Target, a hemerythrin domain-containing protein: MSVSEFFSAQHRACDRVFEQLEEAVSRDGWPQADALYTRLCQDTLQHFSNEEEGLFPLFEEKTGMQAGPTQVMRGEHVELRELLQRMGDAIQARDRDEVLGTAETFFLFLQQHNVKEEQVLYPMADQALQGSLQELSARVPGFPSSDQA

Starting antibody Fv (each chain numbered sequentially, with H: marking heavy, L: light and no prefix the target): VH: DVQLQESGPSLVKPSQTLSLTCSVTGDSINFFWWSWIRKFPGNRLEYMGYVDLKGDTYYNPSLKSRISITRDTSKNQYYLDLNSVTTEDTATYYCANEYSEYWGQGTLVTVSA VL: DIVLTQSPATLSVTPGNSVSLSCRASQSVRSFLHWYQQKSHESPRLLIKAVSMLMSGIPSRFSGSGSGTDFTLSINSVETEDFGMYFCQQFRSSPYTFGGGTKLEIK

Co-folded model of the target and the binder:
């Protein structure tokens, strides 16, 4: 399994949880929304951690690109975490309109973020890390060299 | 950090094509969406259009088929062509990245006979 | 096209006082609204992304709020470097549009 395949699959999994959350909120299904938001946070933050602690440092080491695309992605992670927190605050307040508005902004920014990774960064990493997948597996839970899928 | 710099003529005659270049440093141009925005005399801003990561373009309908935004990833540049200009196209032209987080310095283009 | 109406057109303030700038959309833009500052002879600068996300390097005296059609940029304890033009911009619907601006000037 390539870097692109593994990390893009995490994007798709987060997308599915987000869709369920948005639907639950739209019908005032607050118990479901609480559970789905908790799951969205777990999946999104783990995905960001896999990148920030594993993928990005290894990519930077192998390519020498310290102030390039990975630094941009880290900055966008900060913004997305902030939106995720705003969404959680609105859910706790049971403020349907604020949740839906914040959720739309979060998803828009997340999709644009993911497109940059999937179309540019991950293909670069596939190429740059061909000889380093075992090292990546040691840093990223569930990456295939350990076969923990 | 991403930096943007506009270049091109400051004076263009009516009916000619206005052609501007945005030179980008600090990252690859194909990693962002890139836009052109102009500011008319009197402080009115107009979002002209953008080119995305795939090279697809999106234009303000008010500019119809007069506008073309292109890029050259090998030079890390993108371009504005605005055809058939009139004096109403006199403005300061800015290049900007996605969400307009970073703007160039702007270049004043005067359309005059 | 979504029209953004900013008010007031000009706001005169003594440094140290607090101000609020209004942006009203002709139809809902939800949270898809940015705030820009433009000082004399400078390019616009993004202050606040998506209603309330303060950009890095922008002083904490700036804040944004609102949703739907009504949005506010607040400046607590205005400083002399804050004088200039302020624009809102929607990115909900193409074509993206800007407000007419508010000039913040010294009283």
């Amino acid at each position: 399994m390539s870097v692109s395949e593994f990390f893009s699959a995490q994007h798709r999994a987060c997308d599915r949880v987000f869709e369920q959350l948005e639907e639950a909120v739209s019908r005032d299904g607050w118990p479901q929304a609480d559970a789905l938001y908790t799951r969205l946070c777990q999946d999104t933050l783990q995905h960001f951690s896999n990148e920030e602690e594993g993928l990005f440092p290894l990519f930077e080491e192998k390519t020498g690109m310290q102030a390039g695309p990975t630094q941009v992605m880290r900055g966008e992670h900060v913004e997305l975490r902030e939106l995720l927190q705003r969404m959680g605050d609105a859910i706790q307040a049971r403020d349907r309109d604020e949740v839906l508005g914040t959720a739309e902004t979060f998803f828009l920014f997340l999709q644009q973020h993911n497109v940059k990774e999937e179309q540019v960064l991950y293909p670069m990493a596939d190429q740059a890390l061909q000889g380093s997948l075992q090292e990546l597996s040691a840093r990223v839970p569930g990456f295939p060299s350990s076969d923990q899928a | 950090d991403v930096q943007l710099q506009e270049s091109g003529p400051s004076l263009v005659k009516p009916s000619q094509t206005l052609s501007l270049t945005c030179s980008v440093t600090g990252d690859s141009i194909n990693f962002f969406w890139w836009s052109w925005i102009r500011k008319f005399p009197g402080n009115r801003l107009e979002y002209m259009g953008y080119v995305d990561l795939k090279g697809d373009t999106y234009y303000n309908p008010s500019l119809k088929s007069r506008i073309s935004i292109t890029r050259d990833t090998s030079k890390n540049q993108y371009y504005l062509d605005l055809n058939s200009v009139t004096t109403e196209d006199t403005a300061t032209y800015y290049c900007a990245n996605e969400y307009s987080e970073y703007w160039g310095q702007g270049t004043l283009v005067t359309v005059s006979a | 096209d979504i029209v953004l109406t900013q008010s007031p057109a000009t706001l005169s303030v003594t440094p140290g006082n607090s101000v609020s700038l209004s942006c009203r959309a002709s139809q809902s833009v939800r949270s898809f609204l940015h705030w820009y500052q433009q000082k004399s002879h400078e390019s616009p600068r993004l202050l606040i992304k998506a209603v309330s996300m303060l950009m890095s390097g922008i002083p904490s005296r700036f804040s944004g709020s609102g949703s739907g059609t009504d949005f506010t940029l607040s400046i607590n304890s205005v400083e002399t470097e804050d004088f200039g033009m302020y624009f809102c911009q929607q990115f909900r619907s193409s074509p993206y549009t800007f407000g007419g601006g508010t000039k913040l000037e010294i009283k």

All structures and binding effects described here were computed, and experiments would be needed to confirm them.

## Round 1

Changing L: serine 31 to tryptophan and L: arginine 92 to tyrosine produced much looser predicted binding than the starting design. L:Ser31, in CDR-L1, had grazed target Arg86, Gly101 and Thr105, while L:Arg92, in CDR-L3, had no stable partner. The variant could not be placed reliably on the target. A bulky indole may not have fitted so close to the helix, but the two changes were not separated. The starting design remained the current lead.

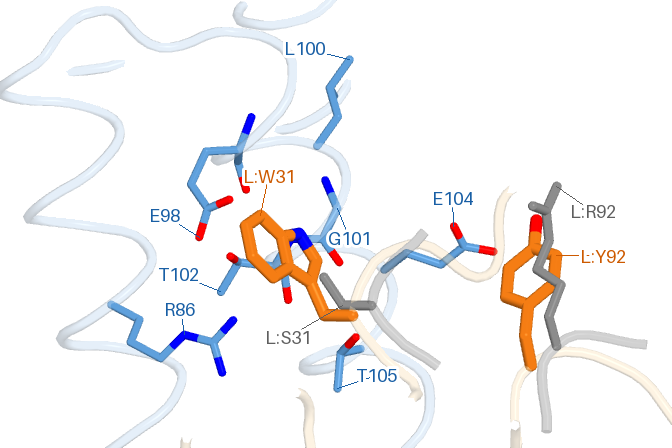
L: serine 31 to tryptophan and L: arginine 92 to tyrosine, overlaid on the earlier pose, with old side chains gray, new ones orange and target residues, including Arg86, Glu104 and Thr105, blue. Each close-up shows one of several predicted models, with close polar atoms joined by dashes; the description keeps to bonds found in a majority of the models.

## Round 2

It seemed that H: phenylalanine 31 to asparagine with H: tyrosine 99 to tryptophan left predicted affinity far lower. In CDR-H1, H:Phe31 had covered a largely nonpolar target patch of Pro69, Val72, Met73, Lys116 and Val120. In CDR-H3, H:Tyr99 had rested against Phe109 and hydrogen-bonded to Gln112. No dependable pose emerged. Small, polar asparagine probably suited the patch poorly, although tryptophan may also have crowded its site. Neither change was kept.

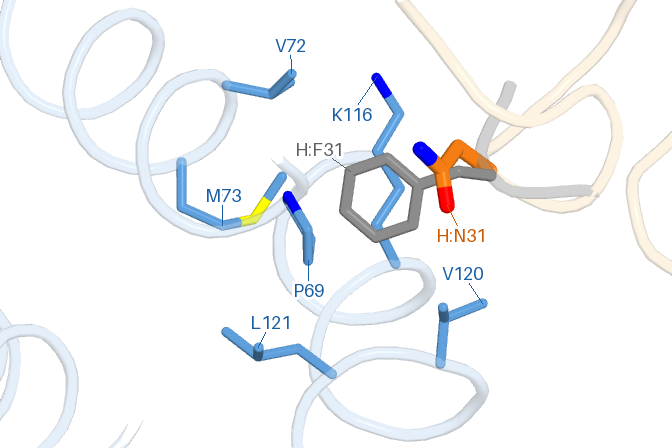
H: phenylalanine 31 to asparagine, with target Pro69, Val72, Met73, Lys116 and Val120.

## Round 3

According to the structural model, H: lysine 54 to tyrosine with L: phenylalanine 91 to leucine greatly decreased binding. H:Lys54, in CDR-H2, had lain against target Gln119, and L:Phe91, in CDR-L3, against Leu108 and Phe109. Leucine may have covered that hydrophobic pair less fully than the ring, but the variant's placement was too uncertain to tell. The current lead stood.

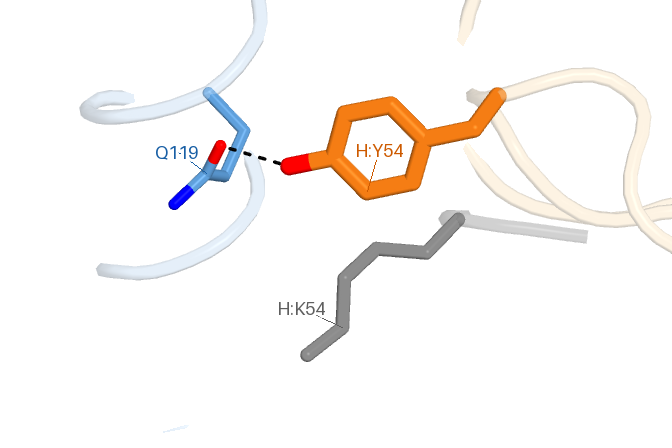
H: lysine 54 to tyrosine, with target Gln119.

## Round 4

Predicted affinity for the variant combining H: glutamate 98 to threonine, H: tyrosine 99 to phenylalanine and L: methionine 53 to leucine went down. In CDR-H3, H:Glu98 had formed a salt bridge with target Lys116 despite nearby Glu76, and H:Tyr99 had hydrogen-bonded to Gln112. L:Met53, in CDR-L2, had touched Glu79 and Leu83. Removing a charge and a hydroxyl plausibly cost polar interactions, though no reliable pose confirmed this. The variant was dropped.

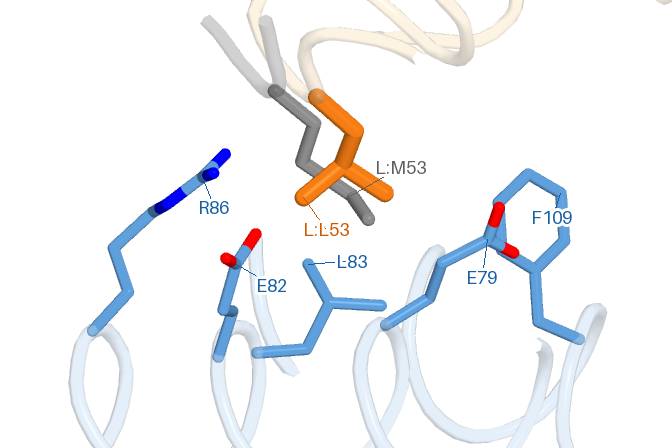
L: methionine 53 to leucine, with target Glu79, Glu82 and Leu83.

## Round 5

In our computational screen, the combination of H: serine 100 to glycine, L: phenylalanine 32 to methionine and L: serine 94 to leucine was predicted to strengthen binding greatly. L:Met32, in CDR-L1, met the same target residues as the ring had: Glu104, Thr105 and Leu108. Nearby, L:Arg30 moved its packing from Glu104 to Gly101, and L:Arg92 gained a salt bridge with Glu104.

The other two positions, in CDR-H3 and CDR-L3, made no consistent contact before or after. Flexible methionine may have let the arginines settle around Glu104, and glycine may have eased the CDR-H3 backbone, but no single change was isolated. This variant became the current lead.

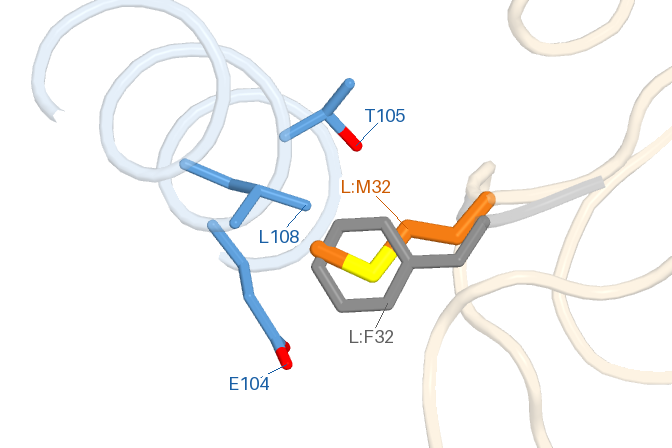
L: phenylalanine 32 to methionine, with target Glu104, Thr105 and Leu108.

## Round 6

Following H: phenylalanine 31 to leucine and H: phenylalanine 32 to tyrosine, predicted binding was enhanced. H:Leu31 still covered target Pro69, Val72, Met73, Lys116 and Val120, giving up only Leu121, which the ring had reached in the current lead. H:Tyr32 merely brushed Val72 and Lys116, whereas phenylalanine had packed against Val72. An aliphatic side chain thus appeared sufficient for this patch, although the contacts did not explain the gain. Both changes were carried forward.

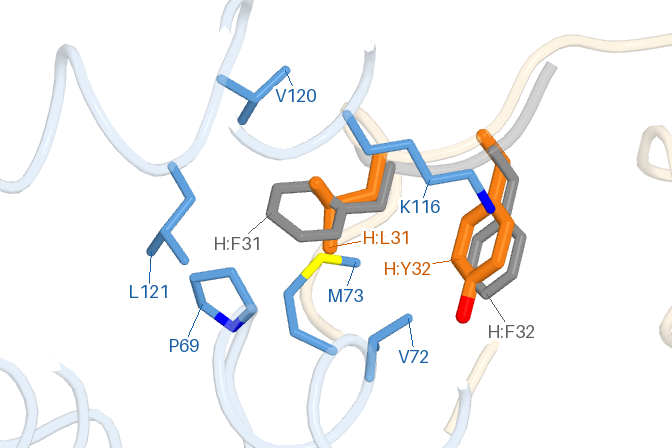
H: phenylalanine 31 to leucine and H: phenylalanine 32 to tyrosine, with target Pro69, Val72, Met73, Lys116 and Val120.

## Round 7

Changing H: glycine 100 to serine and L: methionine 32 to phenylalanine produced much looser modelled binding than the current lead. The restored ring still met target Glu104, Thr105 and Leu108, but L:Arg30 again packed against Glu104 and L:Arg92 lost its salt bridge there. H:Leu31 also left Met73, and L:Met53 left Glu82. Because L:Leu94 remained in place, the reversal suggested that H:Gly100, L:Met32 or both underlay the gain in round 5. The current lead retained both.

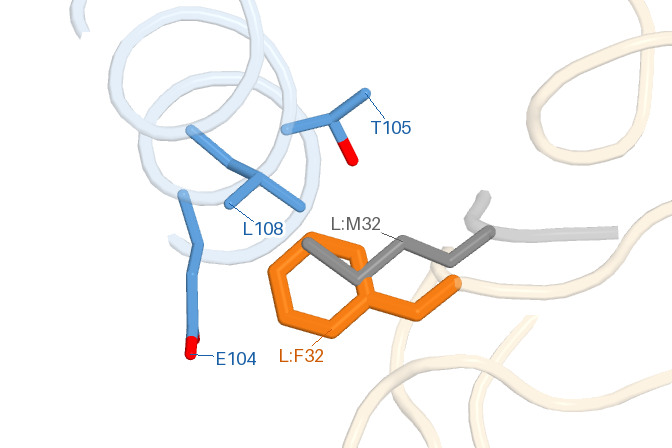
L: methionine 32 to phenylalanine, with target Glu104, Thr105 and Leu108.

## Round 8

It appeared that H: serine 28 to lysine with H: asparagine 30 to aspartate, both in CDR-H1, left computed affinity far lower. H:Ser28 had hydrogen-bonded to the backbone of target Gly68, in a loop. Lysine instead lay along Gly68 and Val72 and bonded to Gln71, while H:Asp30, like asparagine, only grazed Val120. H:Tyr99 gained contact with Phe109. Losing the backbone bond, or placing a charge near nonpolar Val120, may have outweighed the added contacts. The pair was discarded.

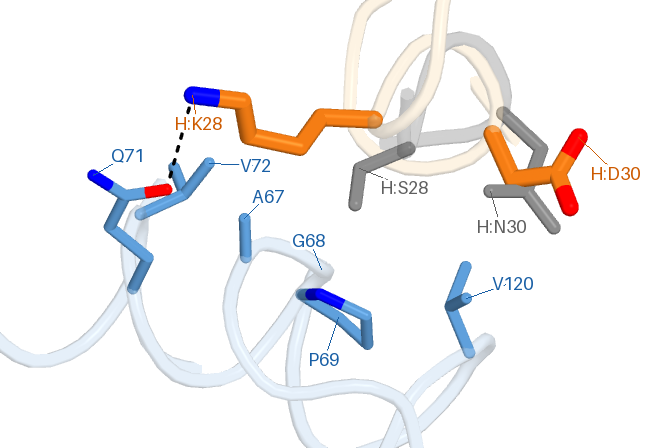
H: serine 28 to lysine and H: asparagine 30 to aspartate, with target Gly68, Gln71, Val72 and Val120.

## Round 9

According to the structural model, H: tyrosine 99 to histidine with L: serine 31 to glutamine increased binding. H:His99 kept the hydrogen bond to target Gln112 and packed against Phe109 rather than Gln112. Where L:Ser31 had scarcely reached Arg86 and Thr105, glutamine hydrogen-bonded to Arg86 and Glu98 and rested on Thr105. Framework residue L:Ser67 also gained a bond to Glu98.

An amide can both accept and donate hydrogen bonds, which plausibly suited this oppositely charged pair, though histidine may have contributed too. Both changes entered the current lead.

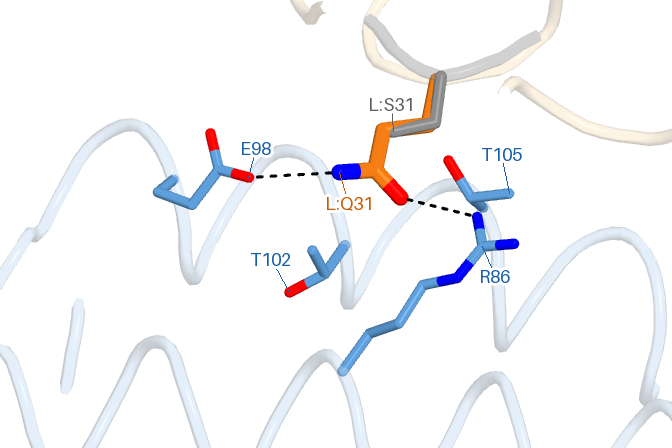
L: serine 31 to glutamine, with target Arg86, Glu98, Thr102 and Thr105.

## Round 10

Predicted affinity for the variant with H: serine 28 to glutamine, L: arginine 30 to glutamine and L: lysine 49 to arginine went down sharply. H:Gln28 bonded to the backbone of target Ala67 instead of Gly68 and spread over Gly68, Pro69 and Val72, while H:Leu31 lost Met73. L:Gln30 still touched Gly101 but lacked the salt bridge to Glu104. In the framework, L:Arg49 preserved lysine's Glu79 salt bridge and Phe109 contact. The first two changes therefore seemed the likelier causes, and new contacts between L:Gln31 and Thr102 did not compensate. None was kept.

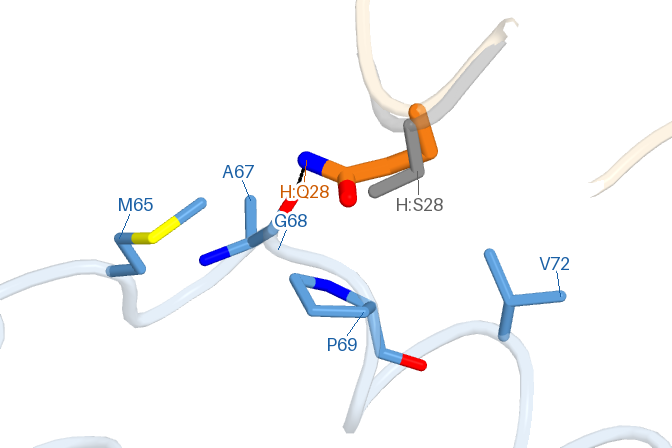
H: serine 28 to glutamine, with target Ala67, Gly68, Pro69 and Val72.

## Round 11

In our screen, H: leucine 31 to glycine with H: leucine 53 to asparagine was predicted to weaken binding greatly. H:Leu31 had covered the nonpolar patch around target Val72, and H:Leu53, in CDR-H2, had leaned on Val115 and Lys116. Without them the binder shifted: the H:Gly31 backbone bonded to target Gln32, and H:Asn53 found no lasting partner. H:Ser28 lost Gly68, and L:Gln31 lost Thr105. One or both leucines probably anchored the heavy chain, and both stayed in the current lead.

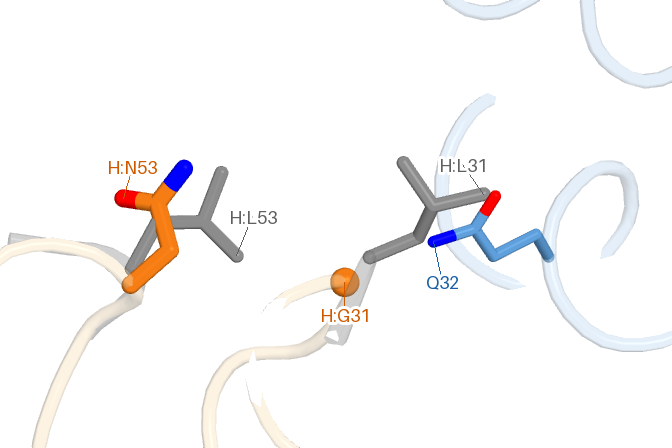
H: leucine 31 to glycine and H: leucine 53 to asparagine, with target Gln32 and the earlier binder overlaid on the variant's pose.

## Round 12

Following H: aspartate 27 to glutamate and L: glutamine 31 to arginine, predicted binding was essentially unaltered. H:Glu27, in CDR-H1, only skimmed the region around target Ala67, much as aspartate had. L:Arg31 formed a salt bridge with Glu98 and packed against Arg86, Gly101 and Thr102, but brought its positive charge close to Arg86. Elsewhere, H:Trp33 and L:Arg30 gained contacts while H:Ser28 and H:Leu31 lost some. These effects may have cancelled, and the current lead was retained.

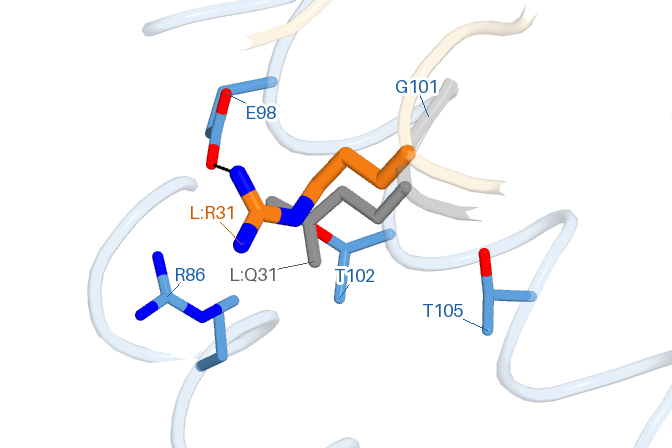
L: glutamine 31 to arginine, with target Arg86, Glu98, Gly101 and Thr102.

## Round 13

Changing H: serine 28 to tyrosine, H: leucine 53 to aspartate and L: alanine 50 to proline produced much looser predicted binding than the current lead. No trustworthy pose was obtained, and each change offered a possible cause. Tyrosine replaced the small partner of target Gly68, and aspartate put a charge where leucine had met Val115. L:Ala50, in CDR-L2, had touched Phe109 and bonded through its backbone to Arg86, an arrangement that rigid proline could have distorted. All three were set aside.

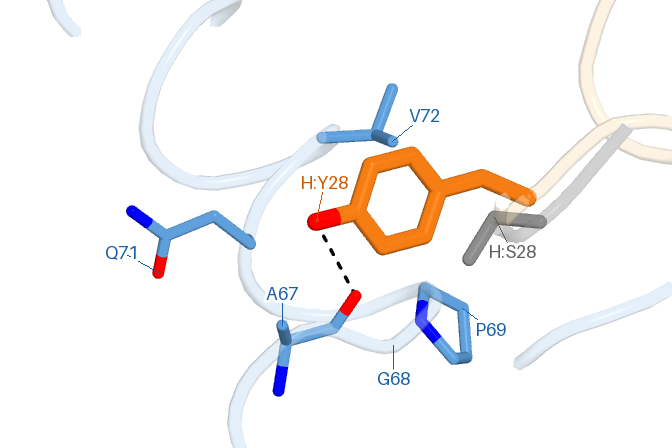
H: serine 28 to tyrosine, with target Ala67, Gly68, Pro69, Gln71 and Val72.

## Round 14

It seemed that H: tyrosine 32 to leucine with L: methionine 53 to aspartate left modelled affinity far lower. H:Leu32 remained marginal, just reaching target Lys116. L:Met53 had lain across Glu79, Glu82 and Leu83, whereas aspartate lost that packing and set a negative charge beside both glutamates. Among other rearrangements, the L:Ala50 bond to Arg86 disappeared. Charge repulsion was the most plausible explanation, although aspartate was not tested alone. The current lead stood.

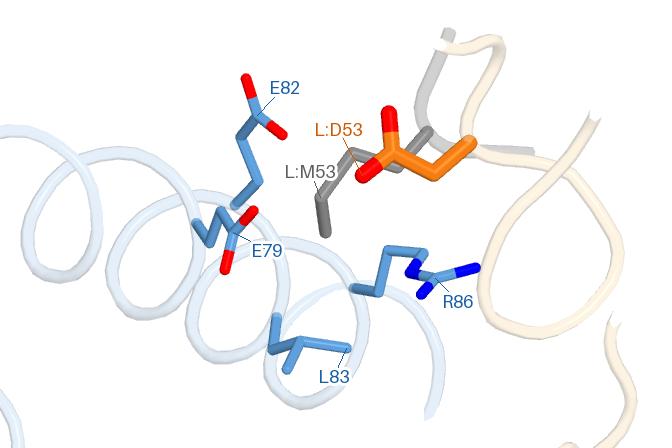
L: methionine 53 to aspartate, with target Glu79, Glu82, Leu83 and Arg86.

## Round 15

According to the model, H: leucine 31 to tyrosine, L: serine 52 to threonine and L: phenylalanine 91 to tyrosine together greatly decreased binding. The variant's position on the target was unresolved. Both tyrosines introduced hydroxyls at largely nonpolar sites, one around Val72 and Met73, the other at Leu108 and Phe109, where burying them could have been costly. Threonine's extra methyl may also have disturbed the hydrogen bond that L:Ser52, in CDR-L2, had made to Arg86. None was carried forward.

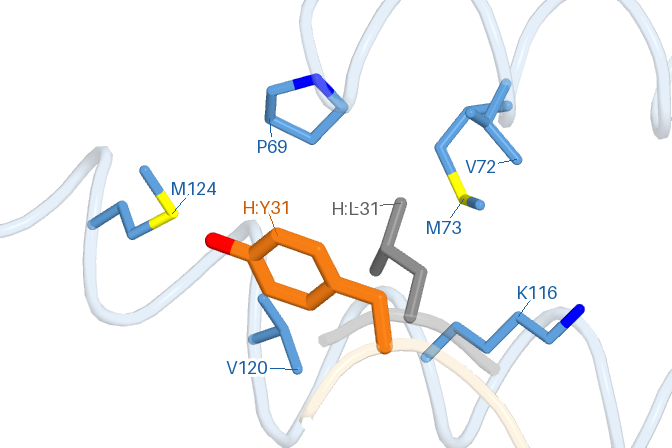
H: leucine 31 to tyrosine, overlaid on the earlier pose, with target Pro69, Val72, Met73 and Val120.

## Round 16

Predicted affinity for the variant with L: arginine 30 to tyrosine and L: glutamine 31 to methionine stayed about the same. L:Tyr30 rested on target Gly101 and Glu104, and the salt bridges from L:Arg30 and L:Arg92 to Glu104 were lost. L:Met31 gave up glutamine's bonds to Arg86 and Glu98, but packed against Arg86 and Thr105 and bonded to Thr105 through its backbone. Packing apparently could substitute for polar contacts here. The current lead was kept.

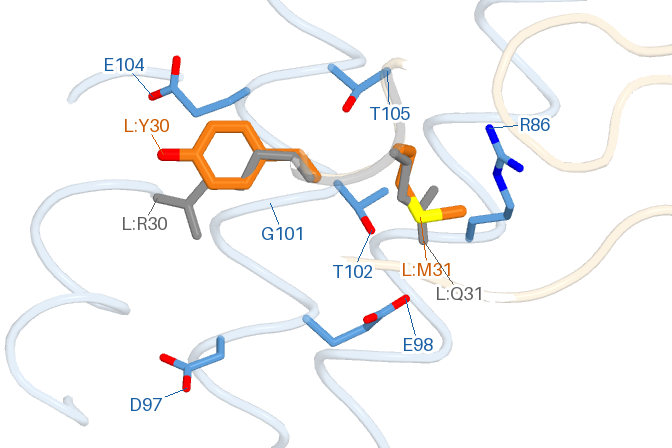
L: arginine 30 to tyrosine and L: glutamine 31 to methionine, with target Arg86, Gly101, Glu104 and Thr105.

## Round 17

In our screen, the combination of H: tyrosine 32 to aspartate, L: glutamine 31 to threonine and L: serine 52 to valine was predicted to weaken binding. H:Asp32 gained a salt bridge with target Lys116, but neighboring H:Leu31 lost Val72 and Met73, and H:Ser28 lost Gly68. The shorter L:Thr31 bonded to Thr105 and the Gly101 backbone instead of Arg86 and Glu98, while L:Val52 touched Arg86 without a hydrogen bond. These losses probably outweighed new contacts around Lys116 and Gln112, and the variant was dropped.

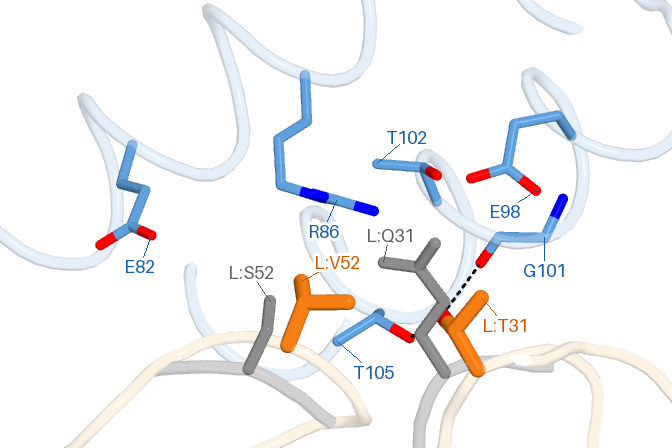
L: glutamine 31 to threonine and L: serine 52 to valine, with target Arg86, Glu98, Gly101 and Thr105.

## Final design

The best design combined the changes from rounds 5, 6 and 9: H:Leu31, H:Tyr32, H:His99, H:Gly100, L:Gln31, L:Met32 and L:Leu94. Its interface was modelled with confidence, and it was predicted to bind far more strongly than the starting design.

Final sequence: VH: DVQLQESGPSLVKPSQTLSLTCSVTGDSINLYWWSWIRKFPGNRLEYMGYVDLKGDTYYNPSLKSRISITRDTSKNQYYLDLNSVTTEDTATYYCANEHGEYWGQGTLVTVSA VL: DIVLTQSPATLSVTPGNSVSLSCRASQSVRQMLHWYQQKSHESPRLLIKAVSMLMSGIPSRFSGSGSGTDFTLSINSVETEDFGMYFCQQFRSLPYTFGGGTKLEIK

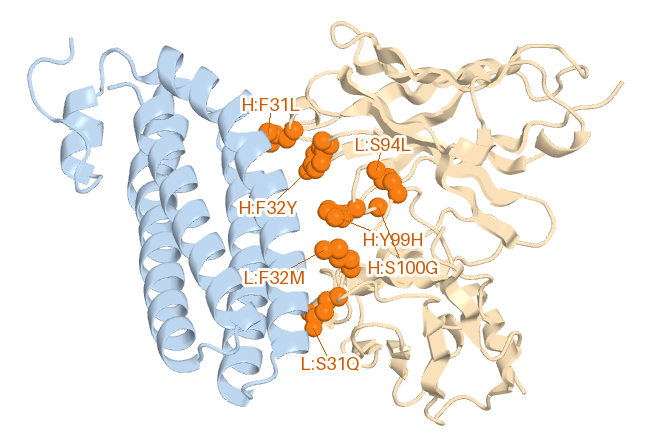
The final complex, with the target pale blue, the binder pale orange and side chains differing from the start as orange spheres.

## What the predictions favored

The predictions favored hydrophobic coverage of two target regions. H:Leu31 and H:Leu53 covered the surface formed by Pro69, Val72, Met73, Val115, Lys116 and Val120. L:Phe91, L:Ala50 and flexible L:Met32 gathered around Leu108 and Phe109, with the methionine favored in combination with H:Gly100.

Around these regions, the preferred side chains matched the target's polar groups: a small hydroxyl at H:Ser28 for the Gly68 backbone, a hydrogen-bonding ring at H:His99 for Gln112, and neutral partners at L:Gln31 and L:Ser52 for Arg86. Opposite charges paired H:Glu98 with Lys116, L:Lys49 with Glu79, and L:Arg30 and L:Arg92 with Glu104. CDR-L1 allowed some latitude, since variants with long, flexible arginine or methionine in place of L:Gln31 had similar predicted affinity.

Because changes always came in groups, the features to avoid remained inferences. The predictions disfavored an acid replacing L:Met53 beside Glu79 and Glu82, larger residues replacing H:Ser28, and smaller or more polar residues replacing the hydrophobic anchors H:Leu31, H:Leu53 and L:Phe91.